# Side-chain replacements in a minibinder against a Bet v I/major latex protein

The target was a Bet v I/major latex protein domain-containing protein from Caryophyllales, possibly a single domain of it. All structures and effects on binding described here came from prediction rather than laboratory measurement.

Target sequence: MGVSTYTVVDEASSVAPARLFKALCLDNHNVFPTVTPQVIKSIDFVEGDSTVVGCVKQFNFAEGVPYKYLKSKVNELDVENYYVKYTTFEGDVLGDVLDCVVYEAKIEPNGSGSHYKLTAHFHAKGDAVLSKDDAETGLQSMQMSYKAIEEYLCNNPQACT

Starting design: SRFVPVYADGKLVIEVDLETGEITLNEKILLGLSPKETFKLFAKAFKLIMENAKPEELRKTPSFLERMQEFQRKLREQ

Backbone model:
């Protein structure tokens, strides 16, 4: 029976909390395809038309990524405190091993910048065992996306203001 | 120059020069792997870049992602 918990990101950033939260959460459907088109081709709303609790987003992967898509639902959202809990509940990223992945993202102010923490909770099917190698690849992929977006915001001070 | 290497089955398949951003691929070996296998190797290379690069060197990250996508497209077309 298994929930495996991993820290995906736990880093300081010079980007202000509101900008970082907008890019990574509230407006990621515009930001991710613009900044990392090599990984995320597009993000579409399947349920809802904005980032709110209960919205469902479909992330469509770019050509060359060995997965086609995932769907993610926002479970909890606290814009004032820069917190979101969201669940990946569908997609070939889950394979035969995972029921879902629950993510918790929190941004704390840190001077004029931020401290960003992203935690992943992998919910395995029945007695399935998630291979360490596959878990690591998934986490590294998300780390790639985060670092690209954080760098974009650093280099483009007017973005997500 | 400072390099980060990635190996598959004991053979060097990806090497990144952290100072210049130059990326060397062993395409003969990489083209013989599945898309999932090559993606894992690129992800490992990216992790090593993030762990070892100086802040100013991280500006070359978009170039790495572009090269990864270009190669994955090539792999898909064969």

The 78-residue binder met the target through its second and third helices. On helix 2, Phe39 lay against the target's loop residues Val65 and Pro66 and helical residues Thr137 and Ser141, while Lys40 formed salt bridges with target Asp133 and Asp134. On helix 3, Leu65 rested on target Gln38 and Met144, and Arg73 paired with target Glu63. Each trial was made on the template, meaning the best design so far, and compared with it.

## 1. F39A/Q69R

Following F39A/Q69R, the complex was predicted to be far less stable. The binder could not be placed reliably, so its new contacts were unknown. Losing the ring that spanned the target's loop and helix was a plausible cause, although replacing Gln69, which had touched target Gln38, may have contributed.

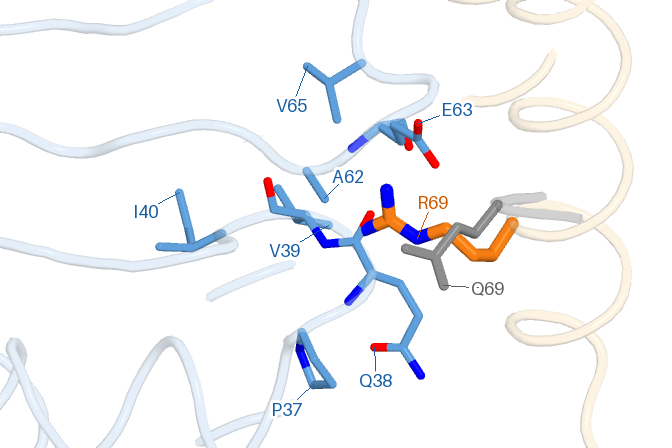
Q69R laid onto the template's pose near target Gln38 and Glu63, with the old side chain gray, the new one orange and target residues blue. Dashes in these pictures mark polar contacts in a single prediction; the text follows the consensus of the predictions, so the two can differ.

## 2. K44L

With K44L, predicted binding was about the same. Lysine and leucine both only grazed target Gln140, suggesting that this helix 2 position contributed little. The template kept Lys44.

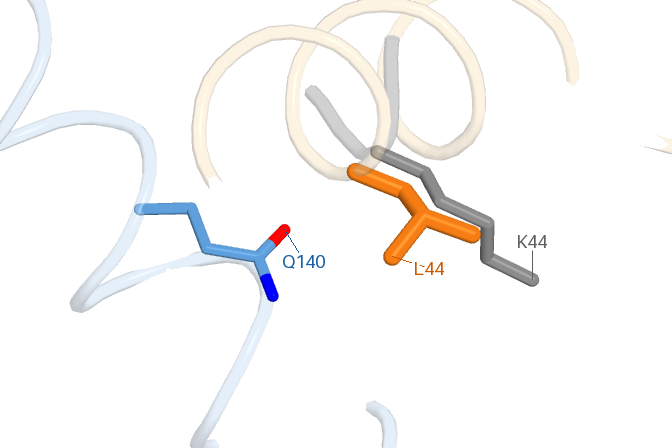
K44L beside target Gln140.

## 3. F39M

According to the prediction, F39M made the binder far worse at holding the target. No dependable binding arrangement emerged. Methionine is hydrophobic but flexible, so the site around target Val65 and Pro66 appeared to need the broad, rigid face of a ring.

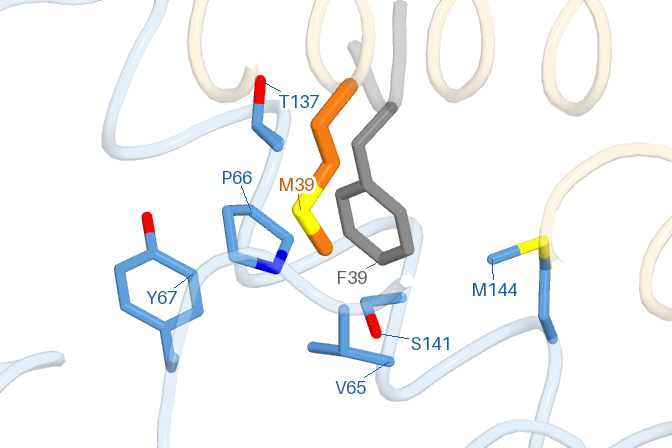
F39M among target Val65, Pro66, Thr137 and Ser141.

## 4. T61I/R73N

In the T61I/R73N variant, the modelled association was stronger than in the template. On helix 3, Thr61 had made no consistent contact, whereas Ile61 reached target Lys147 and Ala148. Asn73 gave up the salt bridge to target Glu63 and only brushed that loop. The added nonpolar contact may have outweighed this loss, though neither replacement was tested alone. Both were carried forward.

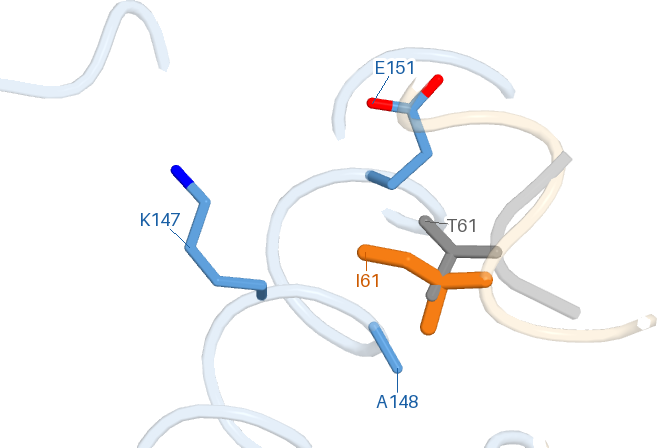
T61I near target Lys147, Ala148 and Glu151.

## 5. E66R/Q69R

Following E66R/Q69R, the computed complex was less stable. Glu66 and Gln69 had both leaned on target Gln38. Arg69 kept that contact and added target Pro37, and binder Pro62 met target Glu151, but Arg66 had no lasting partner. The gains apparently did not make up for the loss at position 66.

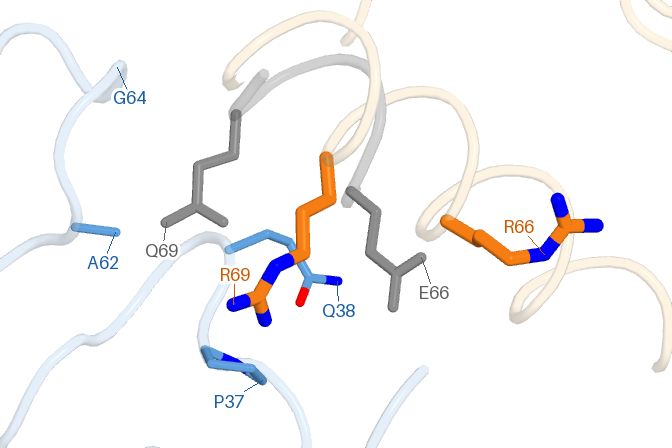
E66R and Q69R near target Pro37 and Gln38.

## 6. K36P

K36P was expected to compromise binding. Lys36 had rested on target Pro66, and the variant could not be positioned with confidence. Proline restricts the backbone and lacks an amide hydrogen, so it may have disturbed this part of helix 2.

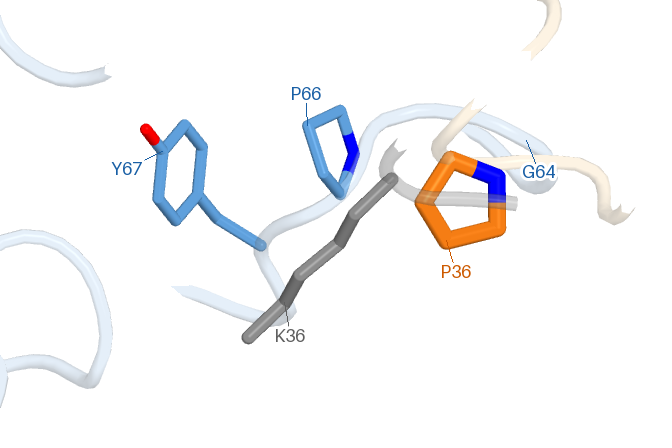
K36P beside target Gly64, Pro66 and Tyr67.

## 7. K36P/L65F

The prediction showed K36P/L65F making the binder worse at holding the target. Pro36 retained contact with target Pro66, while Phe65 kept target Met144 but exchanged Gln38 for Ala148. The binder shifted, and its Lys47 gained a salt bridge to target Glu136, but Phe39, Lys40 and Glu66 lost their respective contacts with target Thr137, Asp134 and Gln38. Since K36P was already unfavorable alone, the effect of Phe65 remained unclear.

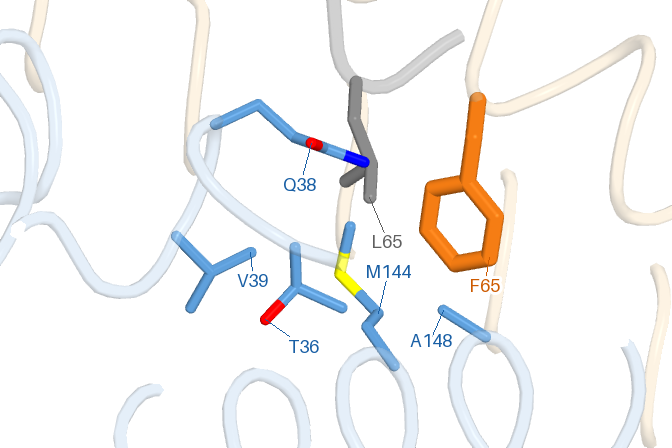
L65F among target Gln38, Met144 and Ala148.

## 8. K40R/F46L

In the K40R/F46L variant, predicted binding was weaker than in the template. Arg40 preserved the salt bridge to target Asp134 and the contact with Thr137, and also touched Asp133. Phe46 had covered target Gln143 and Met144, but Leu46 reached only Met144. The smaller side chain offered a possible explanation, although the two effects were not separated.

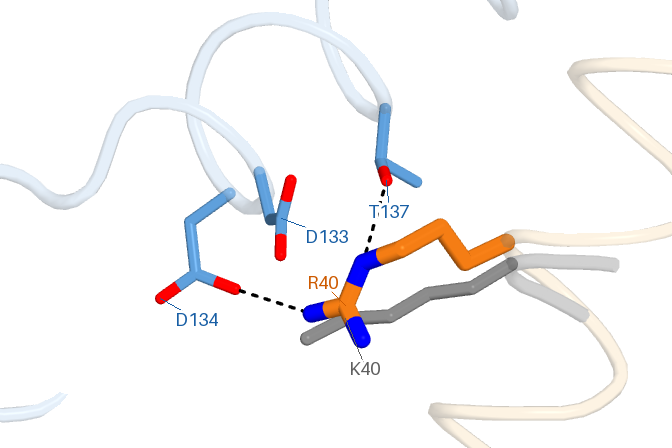
K40R near target Asp133, Asp134 and Thr137.

## 9. F39W/A43L

Following F39W/A43L, the modelled complex was far more stable. Trp39 stayed on target Val65 and Pro66 and reached Met144 in place of Thr137 and Ser141. Where Ala43 had hardly met the surface, Leu43 settled against target Thr137, Gln140, Ser141 and Met144. Binder Phe46 lost target Gln143. Together, the larger hydrophobic side chains probably filled the space between the target's loop and helix more completely. Both entered the template.

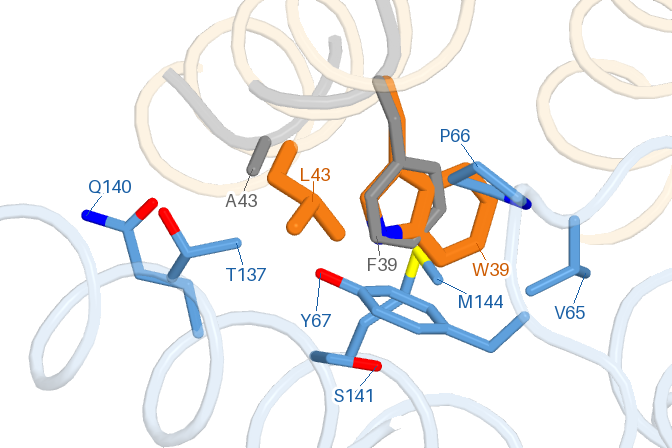
F39W and A43L among target Val65, Pro66, Thr137, Gln140 and Met144.

## 10. W39I/R76N

W39I/R76N was expected to compromise binding severely. It removed both the ring lying on target Val65, Pro66 and Met144 and the arginine paired with target Glu63, and no reliable placement was found. This fitted a need for an aromatic residue at position 39, but Asn76 could have shared responsibility.

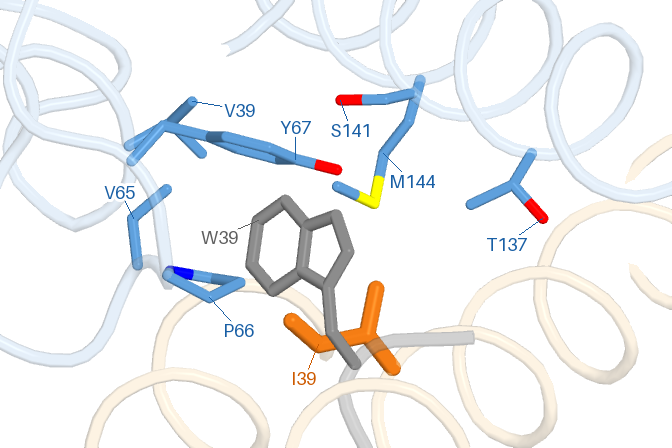
W39I near target Val65, Pro66 and Met144.

## 11. M68E/R76N

According to the prediction, M68E/R76N left the binder much worse at holding the target. Met68 had contacted target Met144, while Glu68 found no steady partner, consistent with a charge being ill suited to that nonpolar surface. Asn76 still touched target Glu63 but could not form the salt bridge. Binder Lys40 gained contact with target Asp133, but Glu66 lost target Gln38, and Gln72 lost its hydrogen bond to the target's Gly64 backbone. Either replacement could have driven the decline.

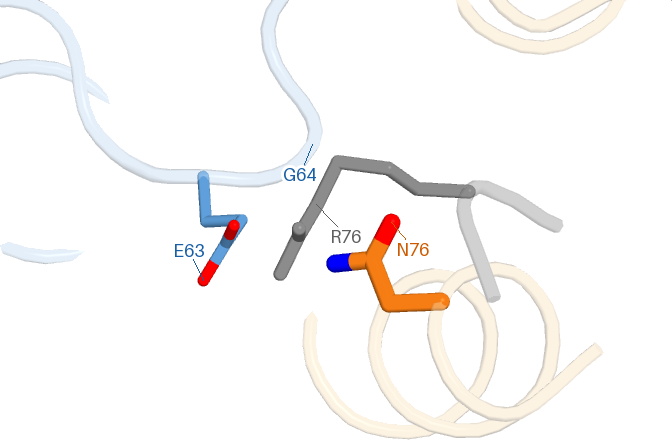
R76N beside target Glu63 and Gly64.

## 12. E66R

In the E66R variant, the computed association was far weaker than in the template. Glu66 had lain against target Gln38, which Arg66 only skimmed. This isolated the charge reversal as unfavorable, although so small a contact change did not explain the size of the effect.

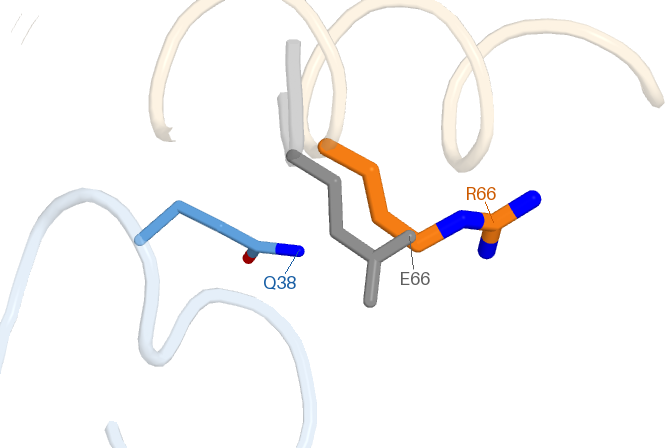
E66R beside target Gln38.

## 13. M50D/Q69V

Following M50D/Q69V, the predicted complex was less stable. Asp50 kept methionine's contact with target Lys147 and added a salt bridge to it, but also sat near the like-charged target Glu11. Val69 remained on target Gln38, while binder Trp39 lost target Met144. Repulsion and the cost of stripping water from aspartate may have outweighed the new pairing, though a role for Val69 was not excluded.

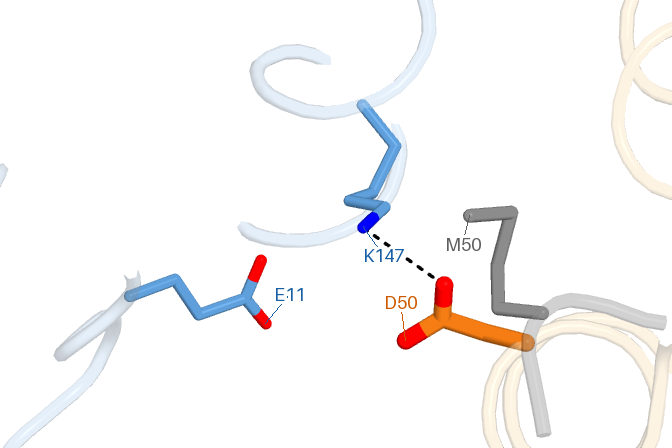
M50D near target Glu11 and Lys147.

## 14. L65A

L65A was expected to impair binding greatly. Leu65 had spanned target Gln38 and Met144, whereas Ala65 reached only Gln38. Binder Phe46 also lost target Lys147. Leucine's bulk therefore seemed important to the hydrophobic cluster around target Met144.

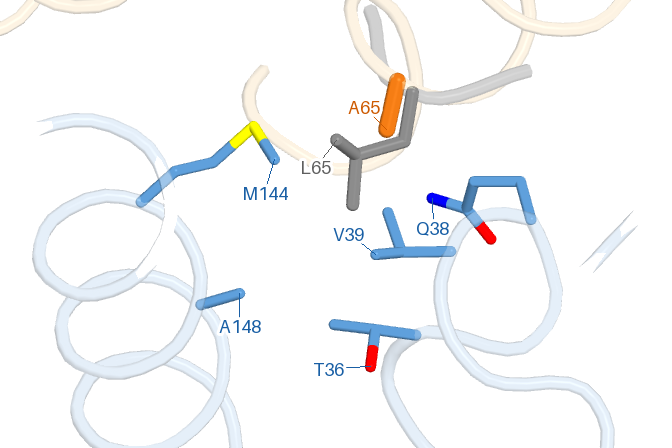
L65A among target Gln38, Val39 and Met144.

## 15. E66H/Q69Y

In the prediction, E66H/Q69Y made the binder far worse at holding the target. His66 kept little of glutamate's contact with target Gln38, while Tyr69 retained Gln38 and added target Gly64. Binder Arg76 traded its salt bridge with target Glu63 for a hydrogen bond to the target's Val65 backbone. The result agreed with the earlier losses of Glu66, although the bulky tyrosine might also have interfered.

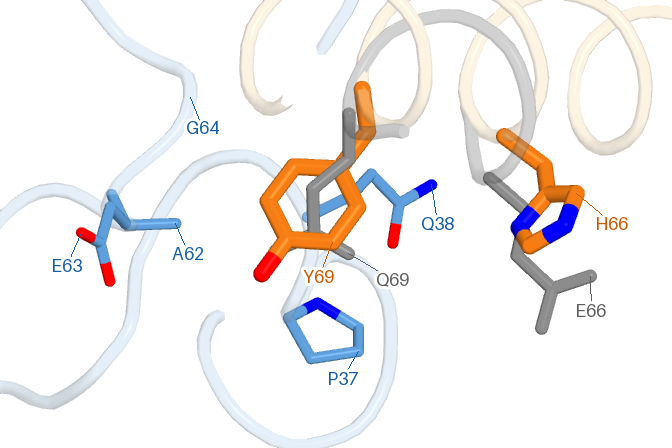
E66H and Q69Y near target Gln38, Glu63 and Gly64.

## 16. L58Y

In the L58Y variant, modelled binding was stronger than in the template. On helix 3, Leu58 had scarcely reached target Glu151, whereas Tyr58 lay against both Lys147 and Glu151. The longer aromatic side chain probably covered the nonpolar stems of these charged residues. The replacement was kept.

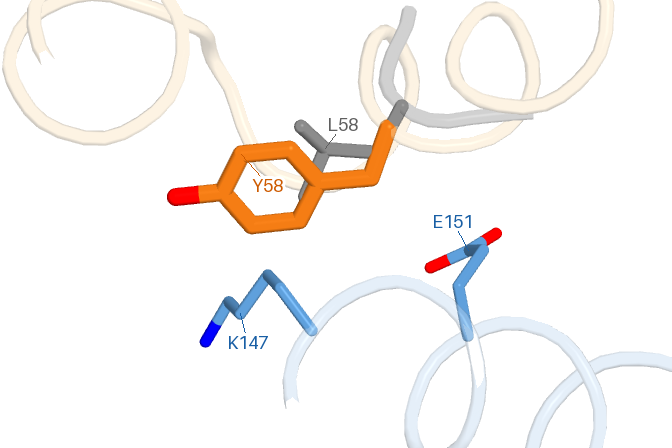
L58Y beside target Lys147 and Glu151.

## The resulting design and the target's preferences

The best design was F39W/A43L/L58Y/T61I/R73N. It was predicted to bind far better than the starting design, with a confidently modelled interface.

Final design: SRFVPVYADGKLVIEVDLETGEITLNEKILLGLSPKETWKLFLKAFKLIMENAKPEEYRKIPSFLERMQEFQNKLREQ

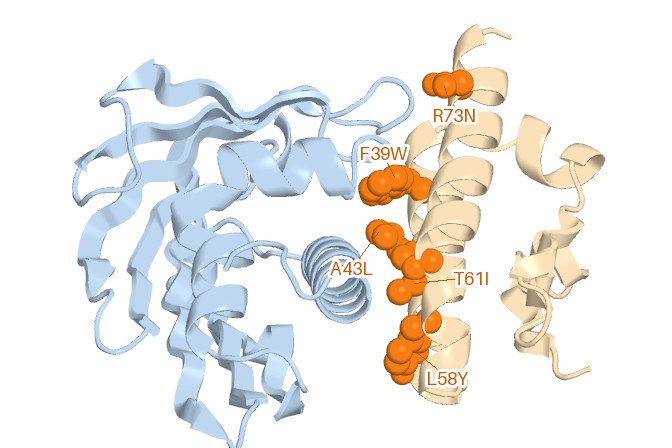
The whole final complex, with the target pale blue, the binder pale orange and side chains that differ from the start as orange spheres.

The predictions favored a hydrophobic cluster around target Met144, built from binder Trp39, Leu43, Phe46, Leu65 and Met68. Single replacements supported an aromatic ring at 39 and leucine's bulk at 65, while Trp39 and Leu43 were favored as a pair. Tyr58 and Ile61, the latter tested only alongside Asn73, extended coverage along the target helix to Lys147, Ala148 and Glu151.

Around this cluster, the favored design kept Glu66 against target Gln38, Lys40 paired with target Asp133 and Asp134, and Arg76 paired with target Glu63. Its Gln72 and Asn73 formed hydrogen bonds to the target's Gly64 backbone. The predictions disfavored the nonaromatic residues tried at binder position 39, proline at 36, alanine at 65 and arginine at 66. Acidic residues at 50 and 68, leucine at 46, histidine at 66 and asparagine at 76 also looked worth avoiding, though only on the evidence of paired replacements.